The target is a protein from Cyanophyceae annotated as an isopropylmalate/homocitrate/citramalate synthase, possibly a single domain of it. The site is a helical surface mixing aromatic, aliphatic and polar side chains.

Target sequence: MTASDPHNQHFLAPQSRYYGHFSAVNLAFNAQLQEFTRRVNILCDLETGGKITPQEAFEDIKQLWQQLSDRYQALGLSERADD

Starting minibinder, 77 residues: MSDAFREFLNIGGYSKALFKELKEAMKKSEESKSLKKRLKRIKKVFKRAKKSSSSTEQKKDAEAGIEMIDELLEALS

Modelled complex:
Amino acid sequence: MTASDPHNQHFLAPQSRYYGHFSAVNLAFNAQLQEFTRRVNILCDLETGGKITPQEAFEDIKQLWQQLSDRYQALGLSERADD
Amino acid sequence: MSDAFREFLNIGGYSKALFKELKEAMKKSEESKSLKKRLKRIKKVFKRAKKSSSSTEQKKDAEAGIEMIDELLEALS
């Protein structure tokens, strides 16, 4: 039962949908959030399959979260620059 | 927004701003079911990391991560 996660097949995941806000920050951040969760699913698969330990997966996910936070901050600053 | 990413596990000052933006983006996303499934997977990994952790600091970090995921899941409810 530990290896029965079909979520790893999300390589066909659709493009993020624009949901009515016209802010570039909201659209770009949604794409970054989707990418974050996609990469995390790969780490979860590796941990479930015994390729990495739970601690290794957790640490790698923390790094991905840090990257997401950095990009969120950059997107917020970029939007305020008002191209 | 200030950078609090290194302290996000403590949900320090400006992690709240990131959580707010995450919740808003996730509520507006047409892919909320896919996001919910992914968040639940992350939570399972964090729970295993908490259980197998050899350090009190690692357990606290894992618990903070679990709380973060639960808040995101609640936003999708």

Every structure and binding effect here is computed, and none is measured. Each round mutates the working design, meaning the best binder so far.

## Round 1

True or false: changing methionine 1 to arginine, aspartate 3 to glutamate and alanine 17 to aspartate makes little difference to binding.

Prediction: True. Neither the start nor the variant finds a reliable position on the target, so we have no contacts to compare. We keep the start.

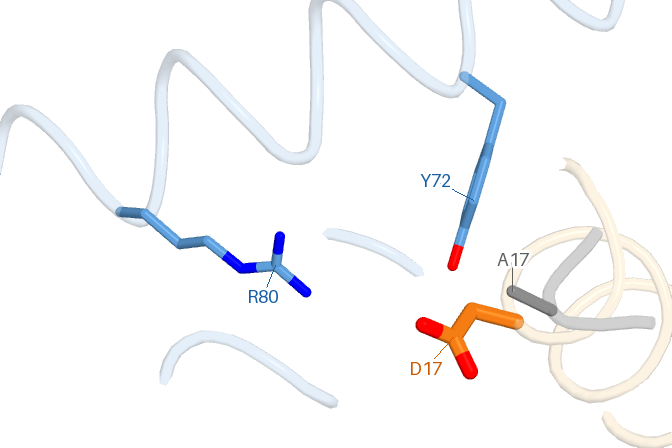
Alanine 17 (gray) to aspartate (orange), with target Tyr72 and Arg80 (blue). These views use one predicted model apiece and draw its polar contacts as dashes; the discussion ignores those that don't recur across predictions.

## Round 2

Does mutating tyrosine 14 to aspartate gain or lose affinity?

Prediction: It gains a great deal, and this becomes the working design. The binder now docks in a defined way, yet its Asp14, in a loop, makes no lasting target contact. The effect may be indirect, perhaps through aspartate favoring a turn that arranges the helices.

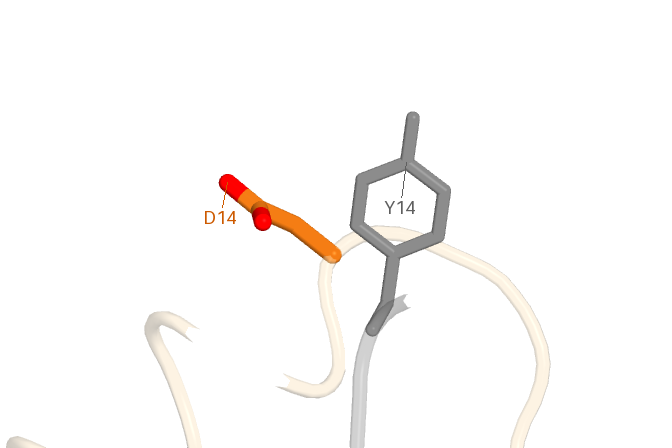
Tyrosine 14 to aspartate, with the old binder overlaid on the new pose and no target residue nearby.

## Round 3

Does binding survive leucine 9 to methionine, leucine 18 to alanine and aspartate 61 to asparagine?

Prediction: Yes, about intact, and the working design stays. Binder Met9 still meets target Trp65 and Gln66, and binder Asn61 still rests on target Phe58. Binder positions 18 and 21 let go of target Tyr72, suggesting those contacts are dispensable.

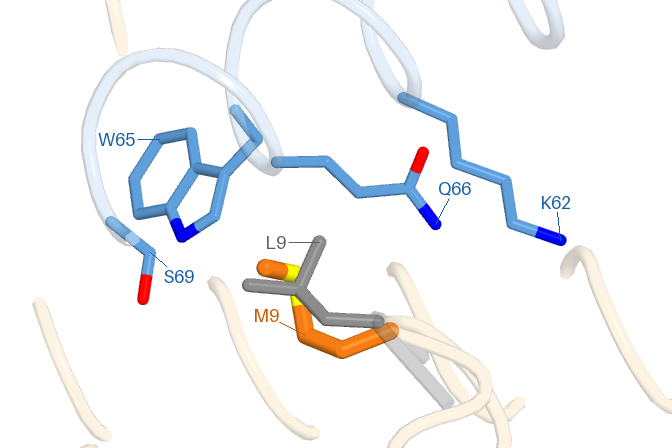
Leucine 9 to methionine, with target Lys62, Trp65, Gln66 and Ser69.

## Round 4

True or false: leucine 22 to threonine leaves binding close to that of the working design.

Prediction: False; binding deteriorates sharply. From helix 2, leucine reaches target Phe29, Ser69 and Tyr72, whereas threonine meets only Trp65. A short, polar side chain probably covers this aromatic patch poorly.

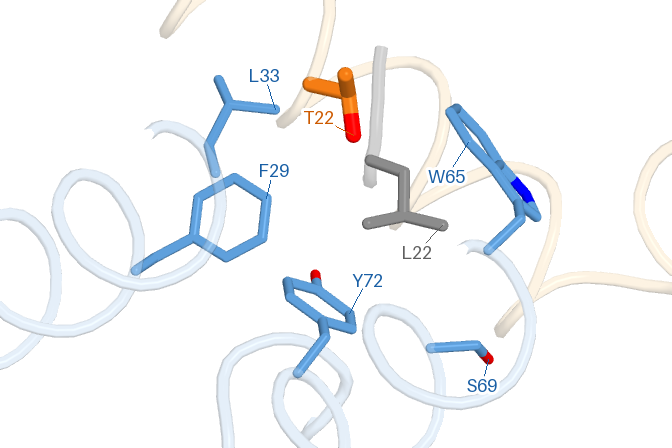
Leucine 22 to threonine, with target Phe29, Trp65, Ser69 and Tyr72.

## Round 5

Is affinity gained or lost with serine 52 to lysine?

Prediction: Much is lost. Serine, in helix 3, only grazes target Pro54 and Gln55. Lysine gains a backbone hydrogen bond with Gln55, but binder Met26 loses target Trp65. These small changes do not clearly explain so large a loss.

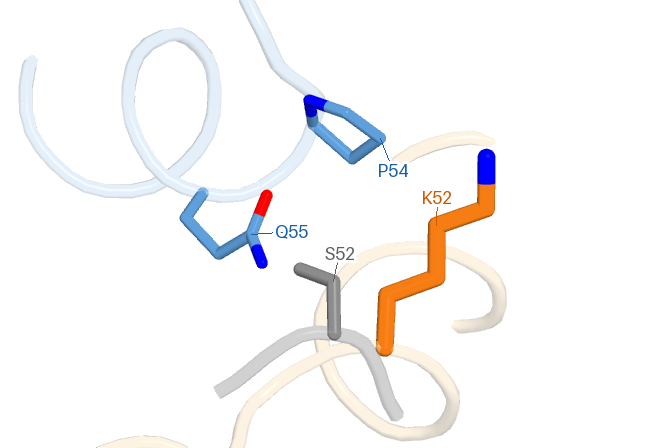
Serine 52 to lysine, beside target Pro54 and Gln55.

## Round 6

Does binding come through lysine 44 to arginine intact?

Prediction: Yes, essentially unchanged, so we keep lysine. Neither side chain at this helix 3 position holds on to the target, and the positive charge is conserved.

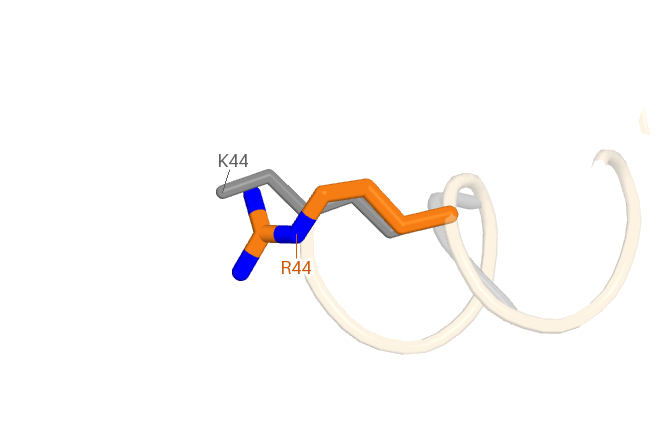
Lysine 44 to arginine, with no target residue close enough to show.

## Round 7

True or false: alanine 49 to glutamate hardly affects binding.

Prediction: False; binding becomes far weaker. This helix 3 alanine sits against target Pro54 and Phe58, and with glutamate the binder no longer docks reliably. The spot probably lacks room for a larger, charged group.

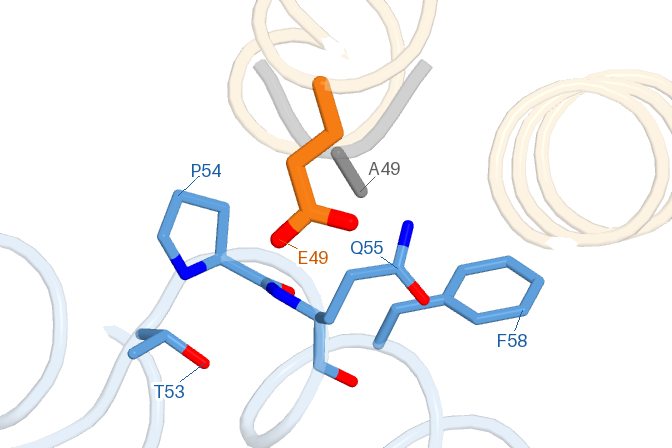
Alanine 49 to glutamate, overlaid on the earlier pose near target Pro54, Gln55 and Phe58.

## Round 8

Does alanine 49 to leucine raise or lower affinity?

Prediction: It lowers it greatly. Leucine keeps target Phe58 but trades Pro54 for Gln55 as the binder shifts. Since a hydrophobic replacement also fails, size is the likely constraint.

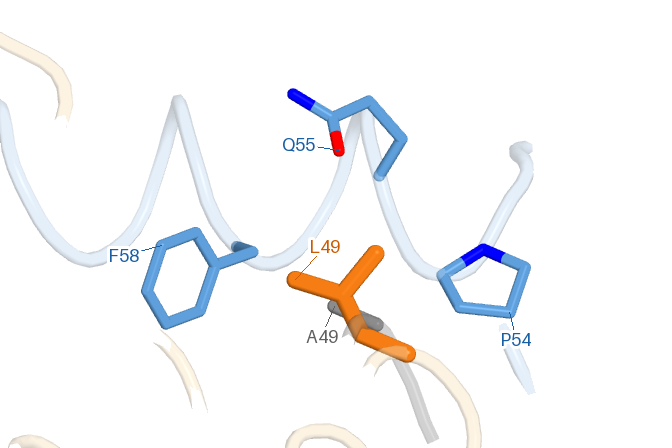
Alanine 49 to leucine, with target Pro54, Gln55 and Phe58.

## Round 9

Does binding withstand isoleucine 42 to glutamate, alanine 49 to methionine and leucine 72 to methionine?

Prediction: No, it weakens severely, and the binder's placement becomes uncertain. In the working design, Ile42 lies on target Phe36, Val40 and Ile61, while binder Leu72 meets target Trp65. Burying a charge and crowding position 49 are both plausible causes, which we cannot separate.

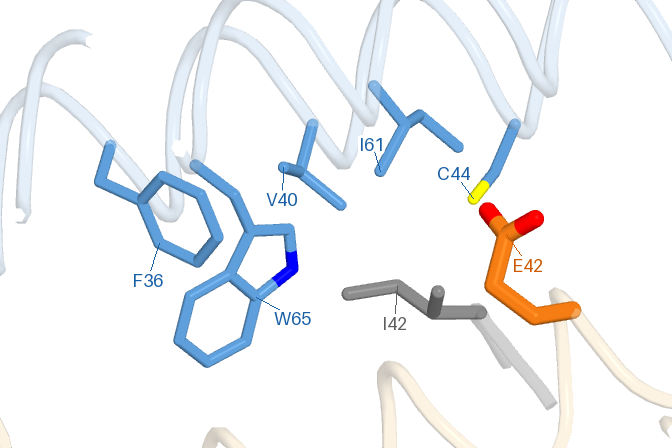
Isoleucine 42 to glutamate, overlaid on the earlier pose near target Phe36, Val40 and Ile61.

## Round 10

True or false: glutamate 30 to aspartate, valine 45 to alanine and methionine 68 to leucine together change binding very little.

Prediction: False; binding falls steeply, leaving no dependable pose. Beforehand, binder Glu30 brushes target Asn30, binder Val45 lightly spans a patch including target Cys44, Ala57 and Ile61, and binder Met68 leans on target Trp65. Shortening all three may remove too much contact surface.

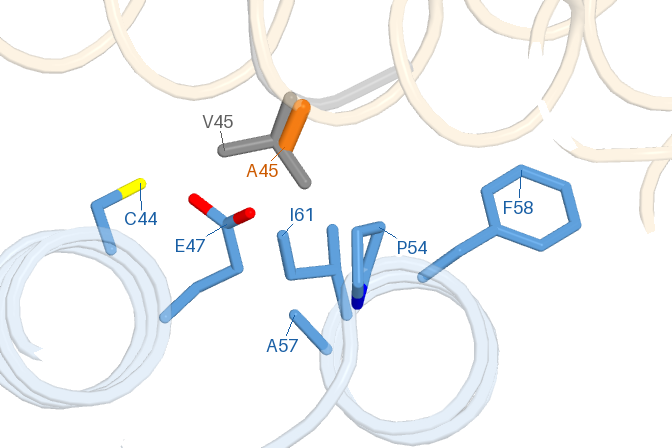
Valine 45 to alanine, with target Cys44, Glu47, Ala57 and Ile61.

## Round 11

Does arginine 41 to glutamine gain or lose affinity against the working design?

Prediction: It loses heavily. From helix 3, arginine hydrogen-bonds to target Asn41, lies along Cys44 and forms a salt bridge with Asp45. Glutamine keeps only Cys44, and the binder moves. Arginine's reach and charge apparently help fix its position.

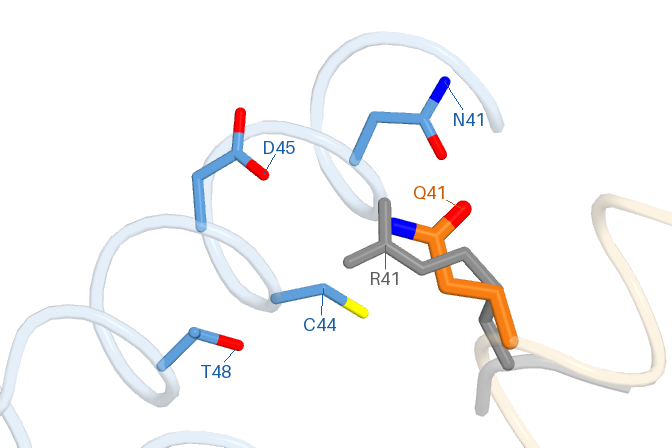
Arginine 41 to glutamine, with target Asn41, Cys44 and Asp45.

## Round 12

Does binding hold up under leucine 9 to arginine, serine 29 to tyrosine and glutamate 31 to threonine?

Prediction: No, it weakens greatly. The binder shifts, and its Arg9 gives up target Trp65 and Gln66. Binder Tyr29 touches target Asn30 without serine's hydrogen bond, and binder Thr31 loses the bond to target Gln34. Any of these could contribute.

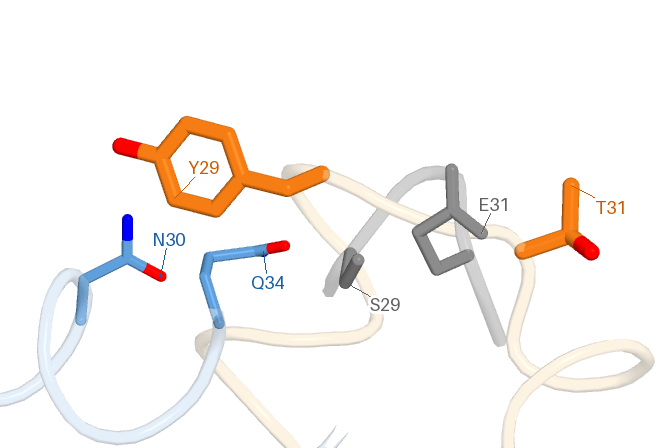
Glutamate 31 to threonine and serine 29 to tyrosine near target Asn30 and Gln34, with the old binder overlaid on the new pose.

## Round 13

True or false: phenylalanine 46 to tryptophan matters little for binding.

Prediction: False; binding deteriorates badly. This helix 3 phenylalanine fits against target Phe58 and Ile61, while the tryptophan variant finds no convincing placement. Its double ring is probably too large.

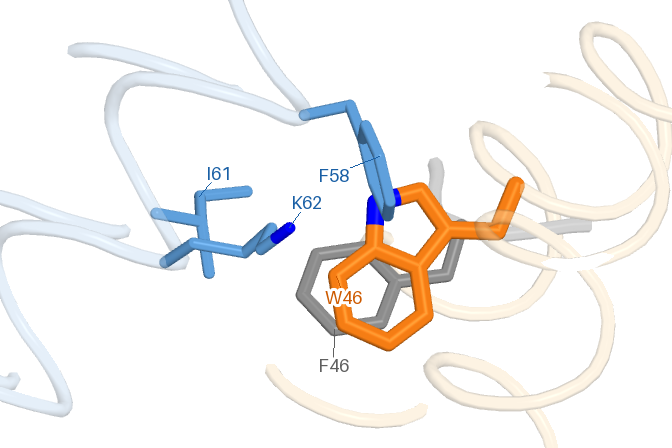
Phenylalanine 46 to tryptophan, with target Phe58, Ile61 and Lys62.

## Round 14

Which way does affinity move with phenylalanine 8 to arginine, leucine 9 to tryptophan and valine 45 to tyrosine?

Prediction: Far down. Binder Phe8, in helix 1, contacts target Phe58, Lys62 and Trp65; arginine instead brings a like charge near Lys62. In the shifted pose, binder Trp9 meets target Ile61, Lys62 and Trp65, and binder Tyr45 retains only target Cys44 and Glu47. Repulsion and bulk may share the blame.

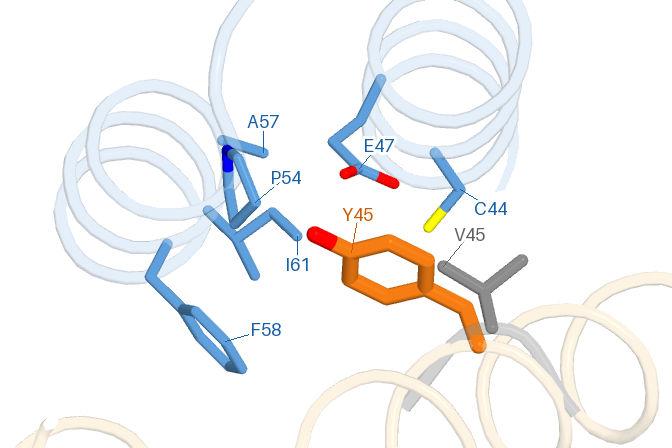
Valine 45 to tyrosine near target Cys44, Glu47 and Ala57, with the old binder overlaid on the new pose.

## Round 15

Does binding survive isoleucine 42 to phenylalanine intact?

Prediction: No, it drops sharply. The ring reaches the same target residues, Phe36, Val40 and Ile61, but contacts elsewhere rearrange: binder Met26 leaves target Trp65, and binder Glu31 loses its hydrogen bond to target Gln34. The extra bulk may unsettle the wider interface.

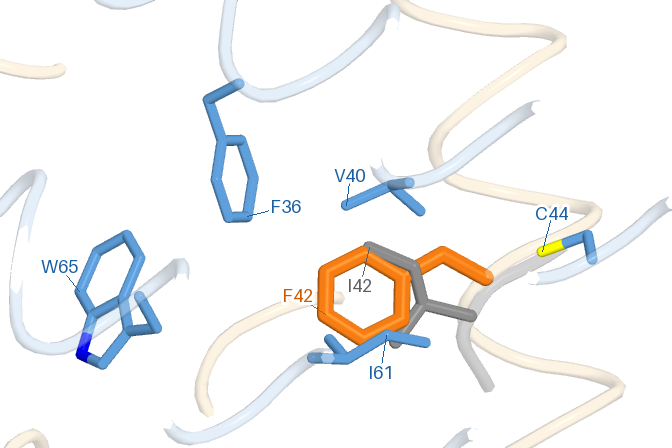
Isoleucine 42 to phenylalanine, with target Phe36, Val40 and Ile61.

## Round 16

True or false: binding barely responds to isoleucine 42 to tryptophan, phenylalanine 46 to methionine and alanine 49 to phenylalanine.

Prediction: False; it is much weaker. All three still touch the target, but binder Met46 misses target Ile61 and the pose moves. Helix 3 seems to need a particular shape as well as hydrophobicity.

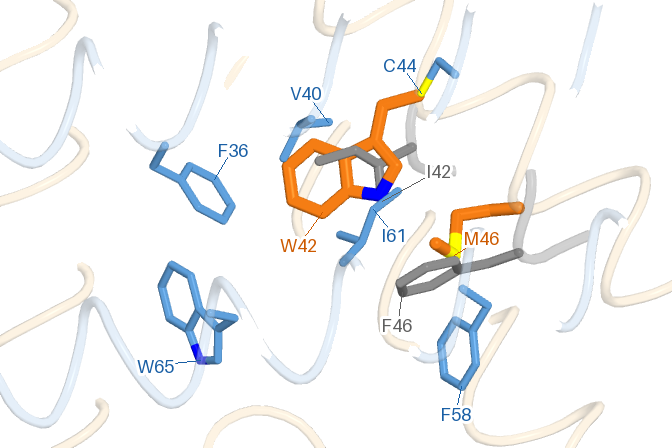
Isoleucine 42 to tryptophan and phenylalanine 46 to methionine, with target Phe36, Val40, Phe58 and Ile61.

## Round 17

Do arginine 41 to tyrosine, aspartate 61 to glutamate and leucine 72 to isoleucine add or cost affinity?

Prediction: They cost a great deal. The binder docks differently, with its Tyr41 making none of arginine's contacts. On helix 4, Glu61 trades target Phe58 for a salt bridge with target Lys62, and binder Ile72 moves from target Trp65 to Phe29 and Tyr72. The new contacts apparently fail to compensate.

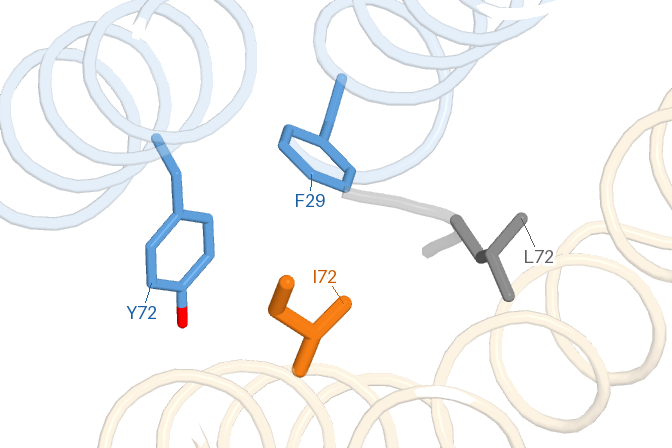
Leucine 72 to isoleucine near target Phe29 and Tyr72, with the old binder overlaid on the new pose.

## Round 18

Is binding preserved after alanine 25 to isoleucine?

Prediction: No, it weakens. Alanine, in helix 2, touches target Phe29 and Tyr72; isoleucine keeps only Phe29. Neighboring binder residues Leu22, Met26 and Ser29 each lose a contact, as though the branched side chain props the helix away.

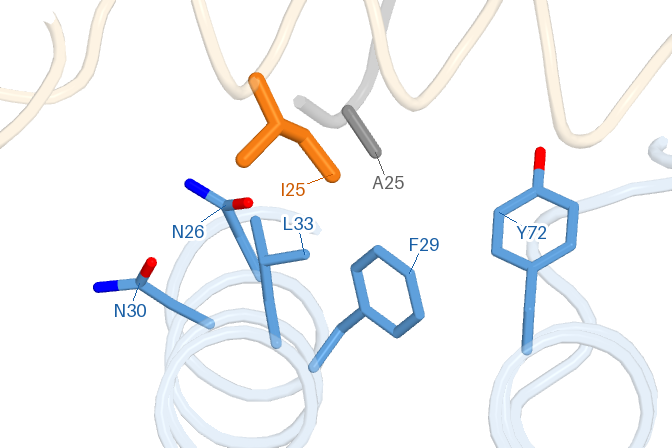
Alanine 25 to isoleucine, with target Phe29, Asn30 and Tyr72.

## Round 19

True or false: leucine 9 to methionine, leucine 18 to alanine and arginine 38 to leucine leave binding much as it is.

Prediction: False; binding improves, and all three enter the working design. Binder Leu38, in helix 3, keeps arginine's contacts with target Thr37 and Asn41 and adds the hydrophobic Phe36 and Val40. Binder Met9 loses steady contact, and binder Ala18 only skims target Gln73. The first two mutations also appear in neutral round 3, which hints that the new packing helps, but no variant tests Leu38 alone.

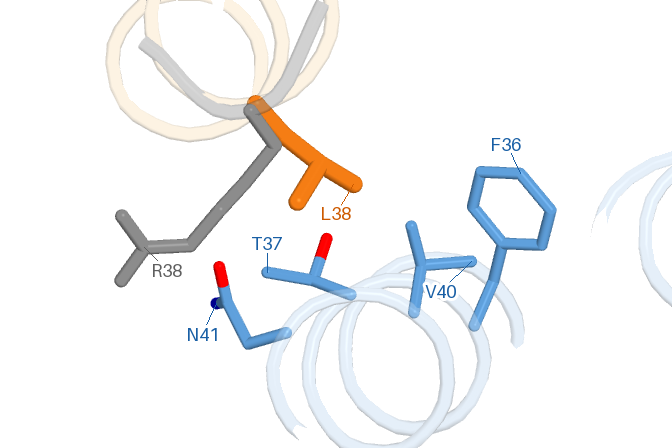
Arginine 38 to leucine, with target Phe36, Thr37, Val40 and Asn41.

## What this target wants

The best design is that of round 19, with Met9, Asp14, Ala18 and Leu38. It is predicted to bind far better than the start, through a confidently modelled interface.

Final sequence: MSDAFREFMNIGGDSKAAFKELKEAMKKSEESKSLKKLLKRIKKVFKRAKKSSSSTEQKKDAEAGIEMIDELLEALS

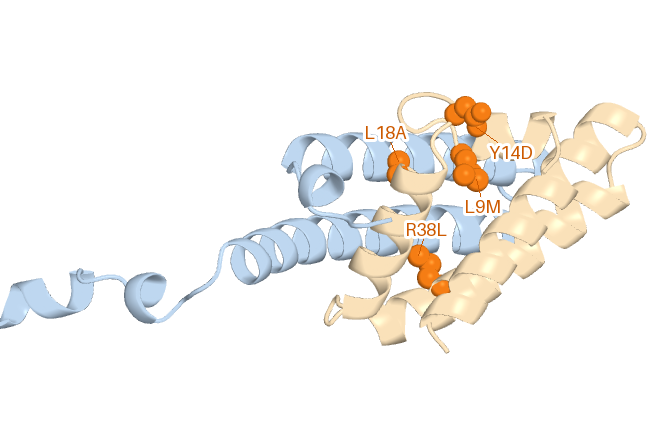
The final complex, with the target pale blue, the binder pale orange and side chains that differ from the start as orange spheres.

The predictions favor a closely fitted binder helix 3. Its Leu38 and Ile42 supply medium aliphatic side chains around target Val40, its Val45 and Phe46 cover the surface near target Ala57 and Phe58, and its Ala49 stays small against target Pro54. Binder Arg41 provides a long, positive partner for target Asp45.

On helix 2, they favor leucine at 22 and a small alanine at 25, facing target Phe29 and Tyr72. Binder Phe8, Met68 and Leu72 add hydrophobic contacts, and binder Ser29 and Glu31 add hydrogen bonds, although these are mutated only in combinations. Aspartate is preferred to tyrosine at binder position 14, and serine to lysine at 52, despite little direct contact.

The predictions argue against enlarging binder positions 25, 42, 46 or 49, placing charge against the hydrophobic patches, or substituting shorter polar side chains at 22 and 41.